# A helical minibinder against a Desulfovibrio LprI family protein

A tryptophan, the largest side chain in the site, sits on a target helix beside a hydrophobic stretch of leucine, isoleucine and methionine. The target is a lysozyme inhibitor LprI family protein from Desulfovibrio, possibly a single domain of it, and the binder has 71 residues.

Target sequence: MNPPTGSQSTAPDADQDDFSPAQADSLFSPAYQACMDRAAGVTTDMQDCIAAELERLEKVIALKQVALAPVLGEERAKSLHEAVVAWESLRKNGSSAMYDPDGGTLSPLIASMWYLEQTARMAQWLNNLGENAE

Starting binder: MEFDKEELRKMIEAAKEVLEKTSNPEARENIEELIKILEDYLENGGDEDYVRRAYRLLYIVIKAIEKAQKQ

Predicted starting complex, target first:
């Protein structure tokens, strides 16, 4: 397989790392991105965007678990269930550990962003697991 | 992967430019606080994971404001 002709050399610098808008677009829904754009740095509006995307991702996770169980078989499905239980504790306790009650509006927002990111990573992992099991 | 301090300085410069054009008081306060977190890390070091998260949030905020200003 040949690389595309006319490709531009891209330096492996930090401007093209995991924080890029293109990677954020693939991790979160277009609705979330549009919501955050409209929020334009206003804390309560950003928190509402996060809550909505969390709800969407939690539904994805739940549906993917149900879909994967018969594909994986009994032993692997049990292992998956245990992994999800451990992940739920990690997400909850990790967010709580990041929360500084004296940190103003940014502390809960950063903790909520971390919580959301863990949720998106779980959804992504389940998608990858399903592709490999097929 | 080690967080690149040059990337932090570029983000701080971009954020200060957006801040000058930002009128909403909550947005201004959030940008100022995020810049302070990044500047403190450059001067004193600290929790790299926390700084990465502050960086990411700042990027989201200034991008949103820049998009709104093009409207």
């Amino acid at each position: 397989m040949n690389p595309p002709t006319g490709s531009q050399s891209t330096a492996p610098d930090a401007d093209q790392d995991d924080f890029s808008p293109a990677q954020a677009d693939s991790l979160f829904s277009p609705a979330y991105q549009a919501c955050m754009d409209r929020a334009a740095g206003v804390t309560t509006d950003m928190q509402d965007c996060i809550a909505a995307e969390l709800e969407r991702l939690e539904k994805v996770i739940a549906l993917k678990q149900v879909a994967l169980a018969p594909v994986l078989g009994e032993e692997r499905a049990k292992s998956l269930h245990e992994a999800v239980v451990a992940w739920e504790s990690l997400r909850k306790n990790g967010s709580s550990a990041m929360y500084d009650p004296d940190g103003g509006t940014l502390s809960p927002l950063i903790a909520s962003m971390w919580y959301l990111e863990q949720t998106a990573r779980m959804a992504q992992w389940l998608n990858n697991l399903g592709e490999n099991a097929e | 992967m080690e967080f690149d301090k040059e990337e932090l300085r570029k983000m701080i410069e971009a954020a200060k430019e957006v801040l000058e054009k930002t009128s909403n008081p909550e947005a201004r306060e959030n940008i100022e606080e995020l810049i302070k977190i990044l500047e403190d890390y450059l001067e004193n070091g600290g929790d790299e994971d926390y700084v990465r998260r502050a960086y990411r949030l700042l990027y989201i905020v200034i991008k949103a404001i820049e998009k709104a200003q093009k409207q």

Nothing here is measured: the structures are predictions, and each verdict on binding is calculated from their interfaces.

Binder helix 2 lies against the target's Gly41, Thr43 and Leu106. Helix 3 runs from the target's Trp114 and Ile110, past Met46, to Asp37 and Ala40. Every swap is in the binder, and each mutant is built on and compared with the reference, the best design up to that point.

## Helix 2 and the Trp114 patch

The first mutant combines p.Glu33Tyr and p.Tyr59Lys. Glu33 rests on the target's Leu106, and Tyr59 on its Pro21. Computed binding goes down sharply. Tyr33 reaches the target's Gly103 and Gly104 as well as Leu106, but Lys59 finds no steady partner and the binder shifts. Aromatic rings pack well on proline, so losing that pairing may matter, though either swap could be responsible.

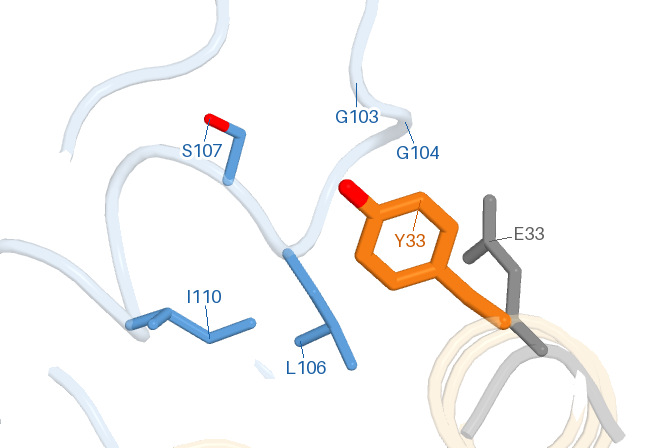
The p.Glu33Tyr swap near target Gly103, Gly104 and Leu106, with the old side chain gray, the new one orange and target residues blue. These views use one predicted model apiece and draw its polar contacts as dashes; the text counts only contacts that most of the models share.

Next, p.Arg53Met replaces an arginine that lies on the target's Trp114 and forms a salt bridge with its Glu117. The swap is predicted to be beneficial, and this mutant becomes the reference. Met53 gives up the salt bridge but packs against Ile110, Met113 and Trp114. A flexible, uncharged side chain probably suits this greasy patch better. Elsewhere, binder Glu26 now touches the target's Val42 and hydrogen bonds to Thr43.

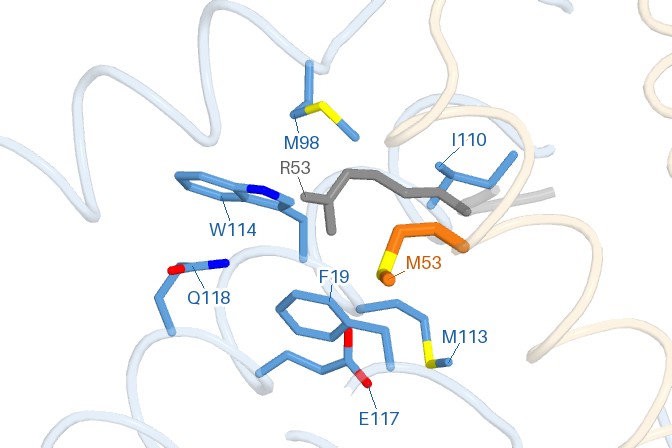
The p.Arg53Met swap among target Ile110, Met113, Trp114 and Glu117.

The pair p.Asn30Phe and p.Arg56Met removes two polar side chains. Asn30 hydrogen bonds to the target's Gly41 backbone and Thr43 and touches Leu106, while Arg56 contacts target Ala24 and pairs with Glu117. Together they are predicted to destabilize the complex severely. Phe30 packs against Gly41, Met46, Leu106 and Leu109, and Met56 against Pro21 and Ala24, but the binder moves and its Glu26 loses hold. The new packing apparently cannot repay the lost polar bonds.

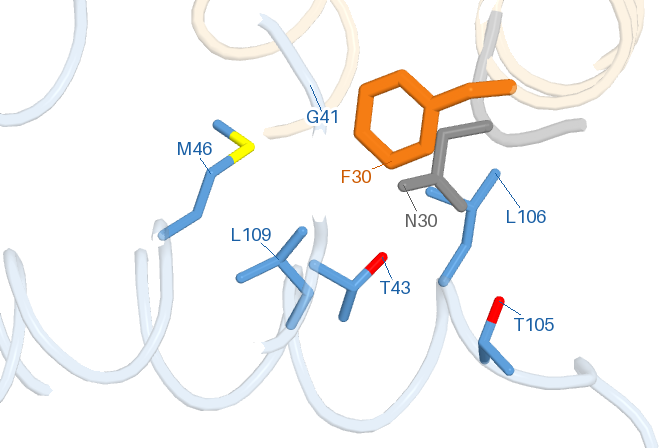
The p.Asn30Phe swap beside target Gly41, Thr43, Met46, Leu106 and Leu109.

With p.Ala27Tyr, a large ring replaces a methyl group that sits on the target's Gly41. This is expected to hurt. Tyr27 keeps that contact and hydrogen bonds to the Ala40 backbone, but the pose changes. Binder Glu33 gains bonds to target Thr105, while Glu26 and Asn30 lose theirs to Thr43. The ring is probably too big for so close an approach to the loop.

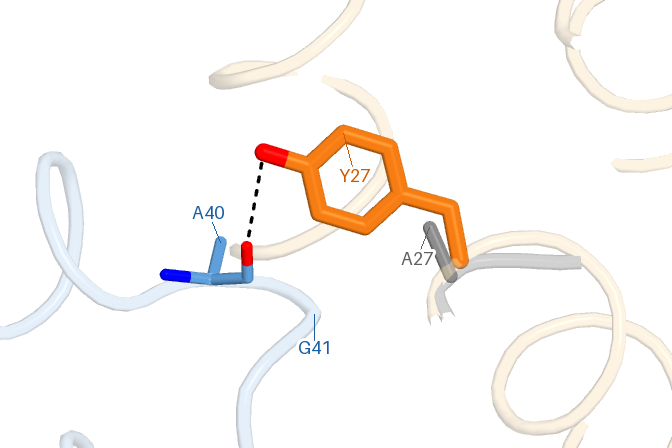
The p.Ala27Tyr swap at target Ala40 and Gly41, with the old binder laid onto the new pose.

The neighbouring swaps p.Met53Lys and p.Ala54Val alter the methionine on the target's Ile110, Met113 and Trp114 and an alanine that just grazes Ile110. Here computed binding goes down a long way. Lys53 touches Met98 and Trp114 but leaves Ile110 and Met113, and Val54 adds no real contact. That fits a preference for an uncharged residue at 53, although a β-branched valine in the helix may share the blame.

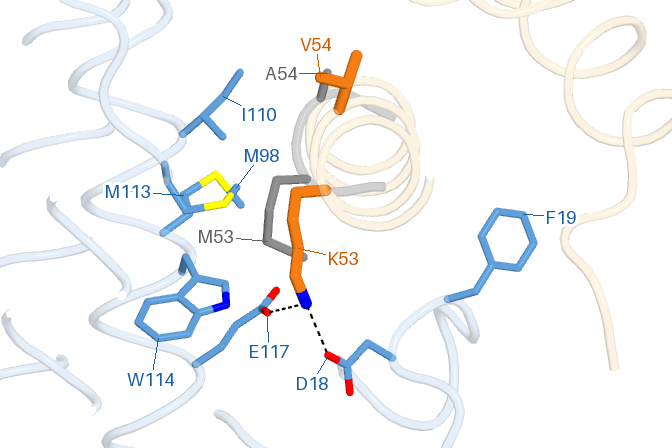
The p.Met53Lys and p.Ala54Val swaps facing target Met98, Ile110, Met113 and Trp114.

## Along helix 3, from Phe19 to Asp37

In the mutant carrying p.Arg52Tyr and p.Arg56Lys, the outgoing Arg52 lies on the target's Phe19, and Arg56 contacts its Ala24 and Glu117. The combination is predicted to be neutral, so the reference stays. Tyr52 has no lasting contact. Lys56 touches Pro21 and keeps the Glu117 salt bridge, though it comes near the target's like-charged Arg121. Retaining a positive charge at 56 may be why so little changes.

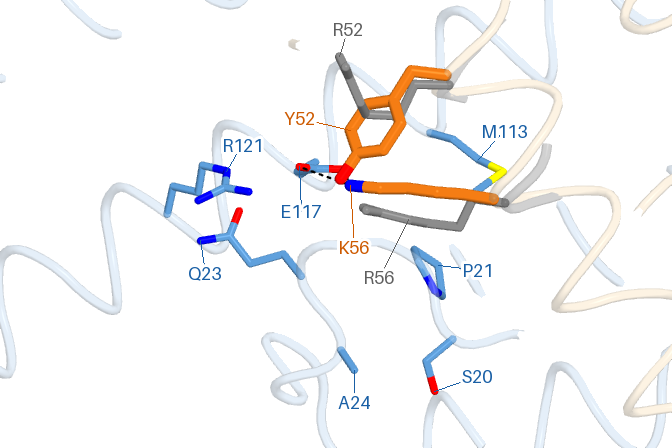
The p.Arg52Tyr and p.Arg56Lys swaps with target Pro21, Ala24, Glu117 and Arg121.

Toward the end of the helix, p.Ile65Phe enlarges a side chain that touches the target's Ala40. The swap is predicted to be deleterious. Phe65 still reaches only Ala40, so the extra bulk finds nothing new, but the contacts do not explain the loss.

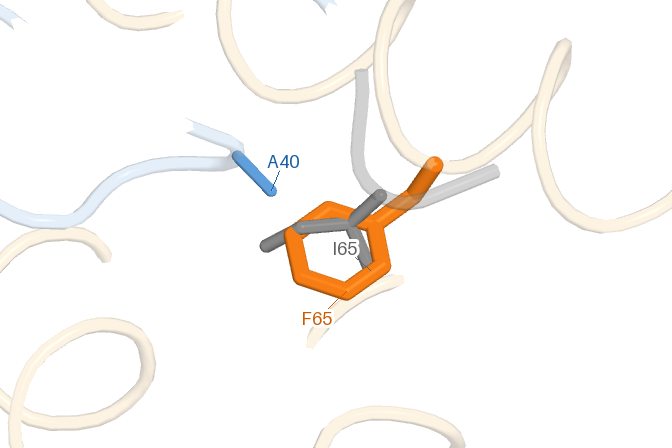
The p.Ile65Phe swap next to target Ala40.

The swaps p.Met11Ala, in helix 1, and p.Lys63Arg, in helix 3, change residues that have no steady contact with the target. Computed binding goes up, and both are carried into a new reference. Ala11 stays out of the interface, whereas Arg63 forms salt bridges with the target's Asp25 and Asp37 and a hydrogen bond to Gln33. Binder Arg56 also leaves Glu117 for Asp25 and the Pro21 backbone. Arginine's broad guanidinium group can engage several partners at once, making it the likelier contributor, but neither swap is tested alone.

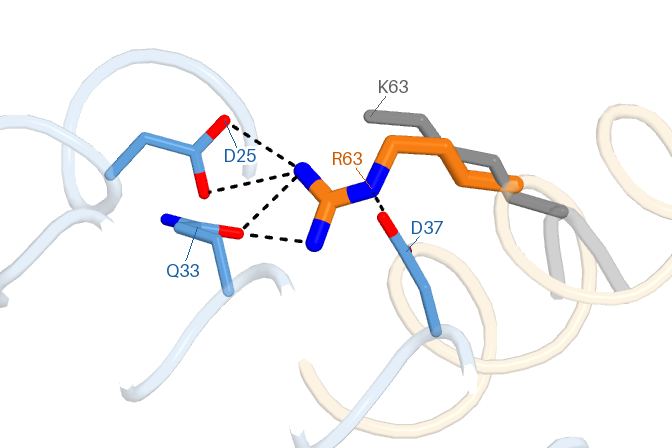
The p.Lys63Arg swap with target Asp25, Gln33 and Asp37.

## The hydrophobic centre and the ends of helix 3

One mutant joins p.Ile37Gln to p.Tyr50Arg. Binder Ile37 only brushes the target's Ile110, while Tyr50 lies against both Met98 and Ile110. These swaps are expected to hurt. Gln37 remains marginal, and Arg50 touches Met98 and bonds to its backbone but loses Ile110 as the binder shifts. Weaker cover of this hydrophobic surface is a plausible cause.

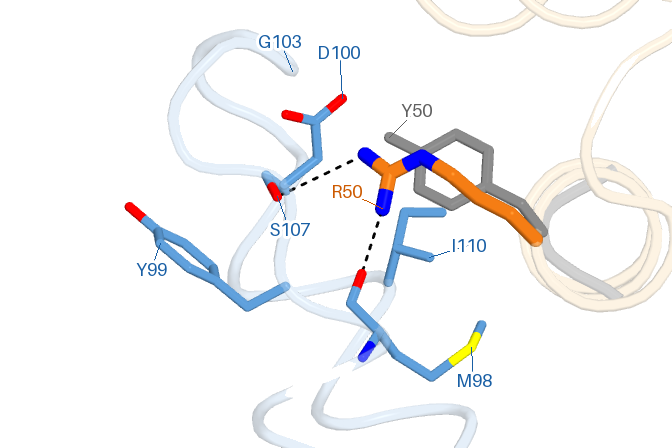
The p.Tyr50Arg swap near target Met98 and Ile110.

At the other end of helix 3 come p.Glu66Arg and p.Lys67Leu. Glu66 has no regular partner, and Lys67 packs and forms a salt bridge with the target's Asp37. The pair is predicted to destabilize the complex. Arg66 gains a salt bridge to target Asp18, but Leu67 can only lean on Asp37. Contacts around Phe19 rearrange, and binder Arg56 loses its packing on Asp25. The new charge pair does not seem to offset these losses.

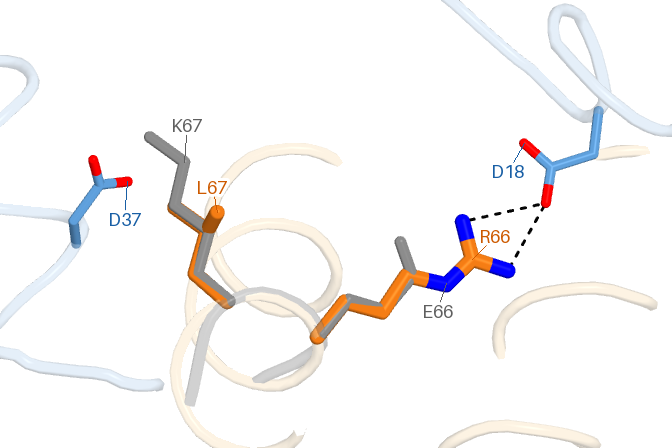
The p.Glu66Arg and p.Lys67Leu swaps with target Asp18 and Asp37, the old binder laid onto the new pose.

In the middle of the interface, p.Leu57His replaces a leucine nestled against the target's Met46 and Leu109. Computed binding goes down. His57 keeps both neighbours and adds Leu106 and Met113, while binder Asn30 loses its hydrogen bond to Thr43. Touching more residues is not enough, probably because a polar imidazole is costly to bury among nonpolar side chains.

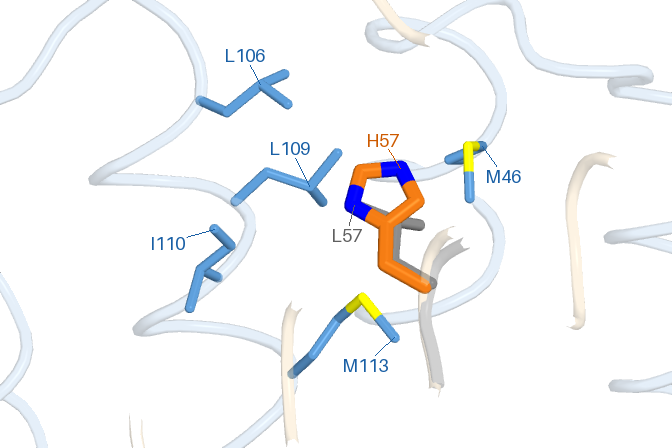
The p.Leu57His swap among target Met46, Leu106, Leu109 and Met113.

The swap p.Ala68Lys lengthens a residue that makes no consistent contact with the target. It is expected neither to help nor to hurt, and is not kept. Lys68 reaches the target's Ala40 but forms no salt bridge, and such a touch at the rim presumably counts for little.

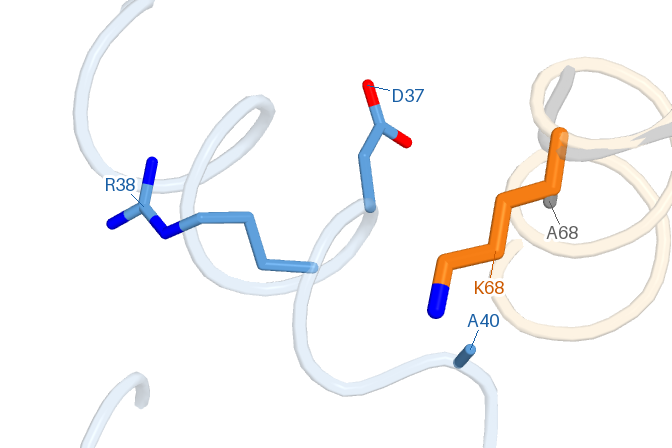
The p.Ala68Lys swap near target Asp37, Arg38 and Ala40.

Another mutant pairs p.Tyr50Arg with p.Lys67Leu, replacing the ring on the target's Met98 and Ile110 and the lysine paired with its Asp37. The result is predicted to be deleterious. Arg50 hardly reaches either hydrophobic residue, and Leu67 again touches Asp37 with no charge to offer. Each swap gives up an interaction, and this mutant cannot apportion the cost.

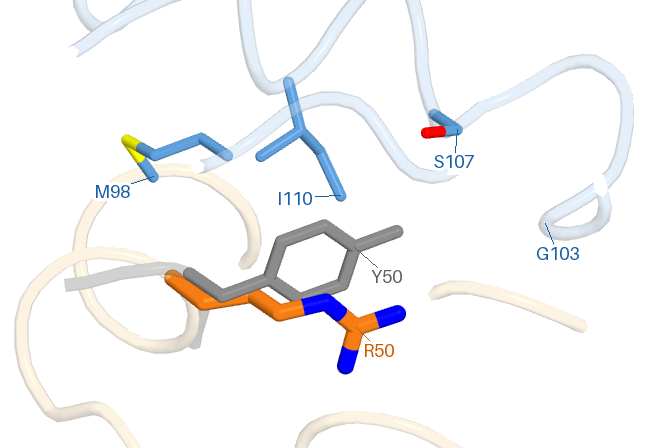
The p.Tyr50Arg swap facing target Met98, Ser107 and Ile110.

## The Pro21 flank and the edges of the site

With p.Leu34Ile and p.Tyr55Asp, the outgoing leucine rests on the target's Leu106 and the tyrosine on its Pro21. The complex is predicted to be destabilized. Ile34 still meets Leu106, but Asp55 loses touch with the target, and the packing of binder Arg56 on Phe28 and of Tyr59 on Asp25 also goes. Trading a ring for an acid near an acidic surface is the more obvious suspect, though isoleucine may also fit differently.

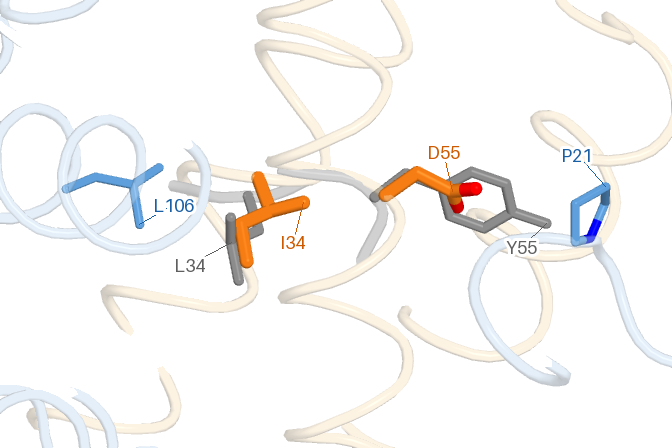
The p.Leu34Ile and p.Tyr55Asp swaps with target Leu106 and Pro21.

On its own, p.Arg52Val shortens the side chain lying on the target's Phe19. It is expected to hurt. Val52 has no steady contact, and binder Arg56 leaves Asp25 for Glu117, close to the positive Arg121. Losing Phe19 is an incomplete explanation, since Tyr52 also loses it in a mutant predicted to be neutral. Valine's poor fit to helices or the disturbance of Arg56 may matter more.

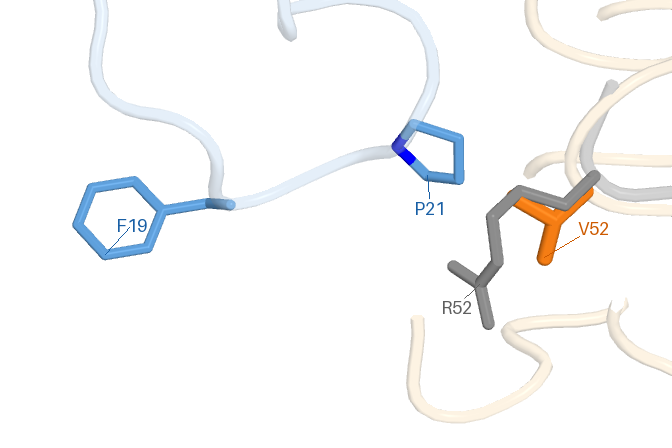
The p.Arg52Val swap near target Phe19 and Pro21.

The swaps p.Tyr59Phe and p.Arg63Ile both alter partners of the target's Asp25. Tyr59 hydrogen bonds to it and packs along Pro21, Ala22 and Asp25, while Arg63 links it with Gln33 and Asp37. Down goes computed binding. Phe59 keeps only Pro21, Ile63 holds nothing, and binder Arg56 comes away from Pro21. The loss probably reflects a dismantled polar network, though the two contributions cannot be separated.

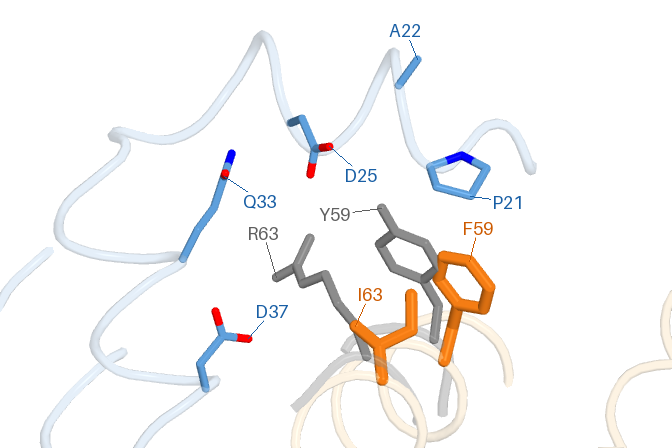
The p.Tyr59Phe and p.Arg63Ile swaps with target Pro21, Ala22, Asp25, Gln33 and Asp37.

Next, p.Ala15Gly changes a helix 1 residue with no stable target contact, and p.Ala27Val changes the alanine on the target's Gly41. Computed binding is essentially unchanged, so the reference stands. Gly15 makes no contact, while Val27 touches both Gly41 and Val42. Position 27 seems to have room for modest growth, though not for tyrosine.

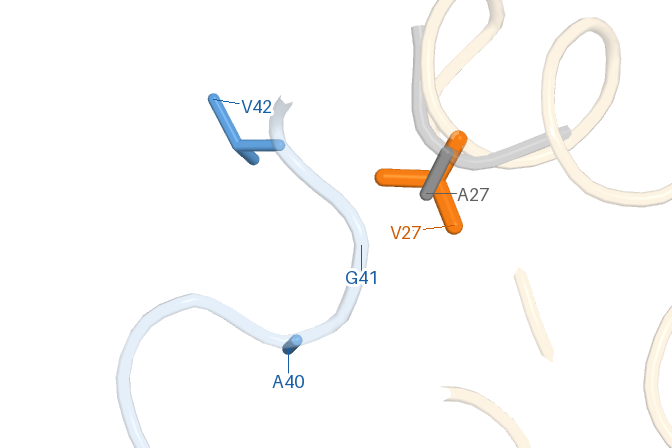
The p.Ala27Val swap against target Ala40, Gly41 and Val42.

Taken alone, p.Tyr50Arg removes the ring that covers the target's Met98 and Ile110. This swap is predicted to be deleterious. Arg50 only skims them, and binder Arg56 again trades Pro21 and Asp25 for Glu117. A broad aromatic face likely suits this surface better than a charged chain. This swap could therefore account for the losses in both earlier mutants containing it, leaving the effects of their Gln37 and Leu67 unresolved.

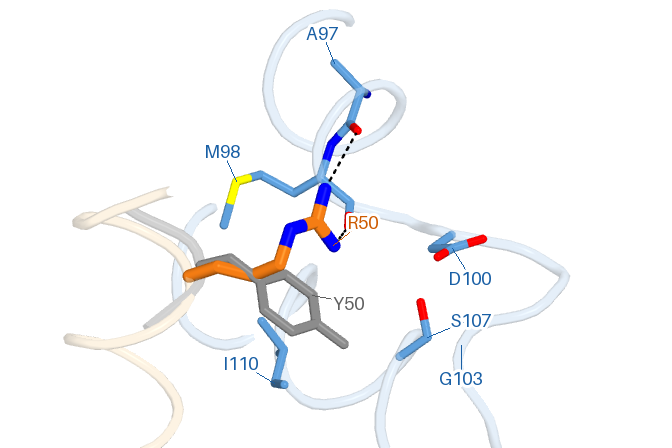
The p.Tyr50Arg swap with target Met98, Gly103, Ser107 and Ile110.

## The whole interface

The best design overall carries p.Met11Ala, p.Arg53Met and p.Lys63Arg. Its computed binding is far above that of the starting binder, and its interface is predicted with confidence.

Final binder: MEFDKEELRKAIEAAKEVLEKTSNPEARENIEELIKILEDYLENGGDEDYVRMAYRLLYIVIRAIEKAQKQ

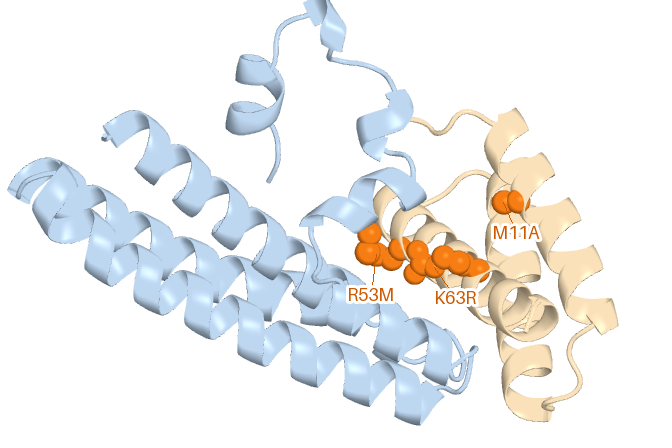
The whole final complex, with the target pale blue, the binder pale orange and side chains that differ from the start as orange spheres.

The predictions favor a nonpolar centre with polar anchors on either side. Single swaps support an aromatic Tyr50 over the target's Met98 and Ile110, a flexible Met53 on Ile110, Met113 and Trp114, and an aliphatic Leu57 against Met46 and Leu109. Binder Ile60 and Val61 continue this strip over target Met36 and Met46, although neither is varied.

The evidence for the anchors comes mostly from paired swaps and is less certain. Around the target's Asp25, Gln33 and Asp37, the models favor positive charges and hydrogen bond donors: binder Arg56, Tyr59, Arg63 and Lys67, with the rings of Tyr55 and Tyr59 on target Pro21. At the target loop from Gly41 to Thr43, they favor a small residue at binder position 27, flanked by the hydrogen bonding Glu26 and Asn30.

The predictions argue against charged or polar groups in the hydrophobic centre, large rings at 27 or 65, valine at 52, and purely nonpolar replacements for the anchors. Extra contacts alone are not expected to help, particularly when they move the binder off the hydrogen bonds it already has.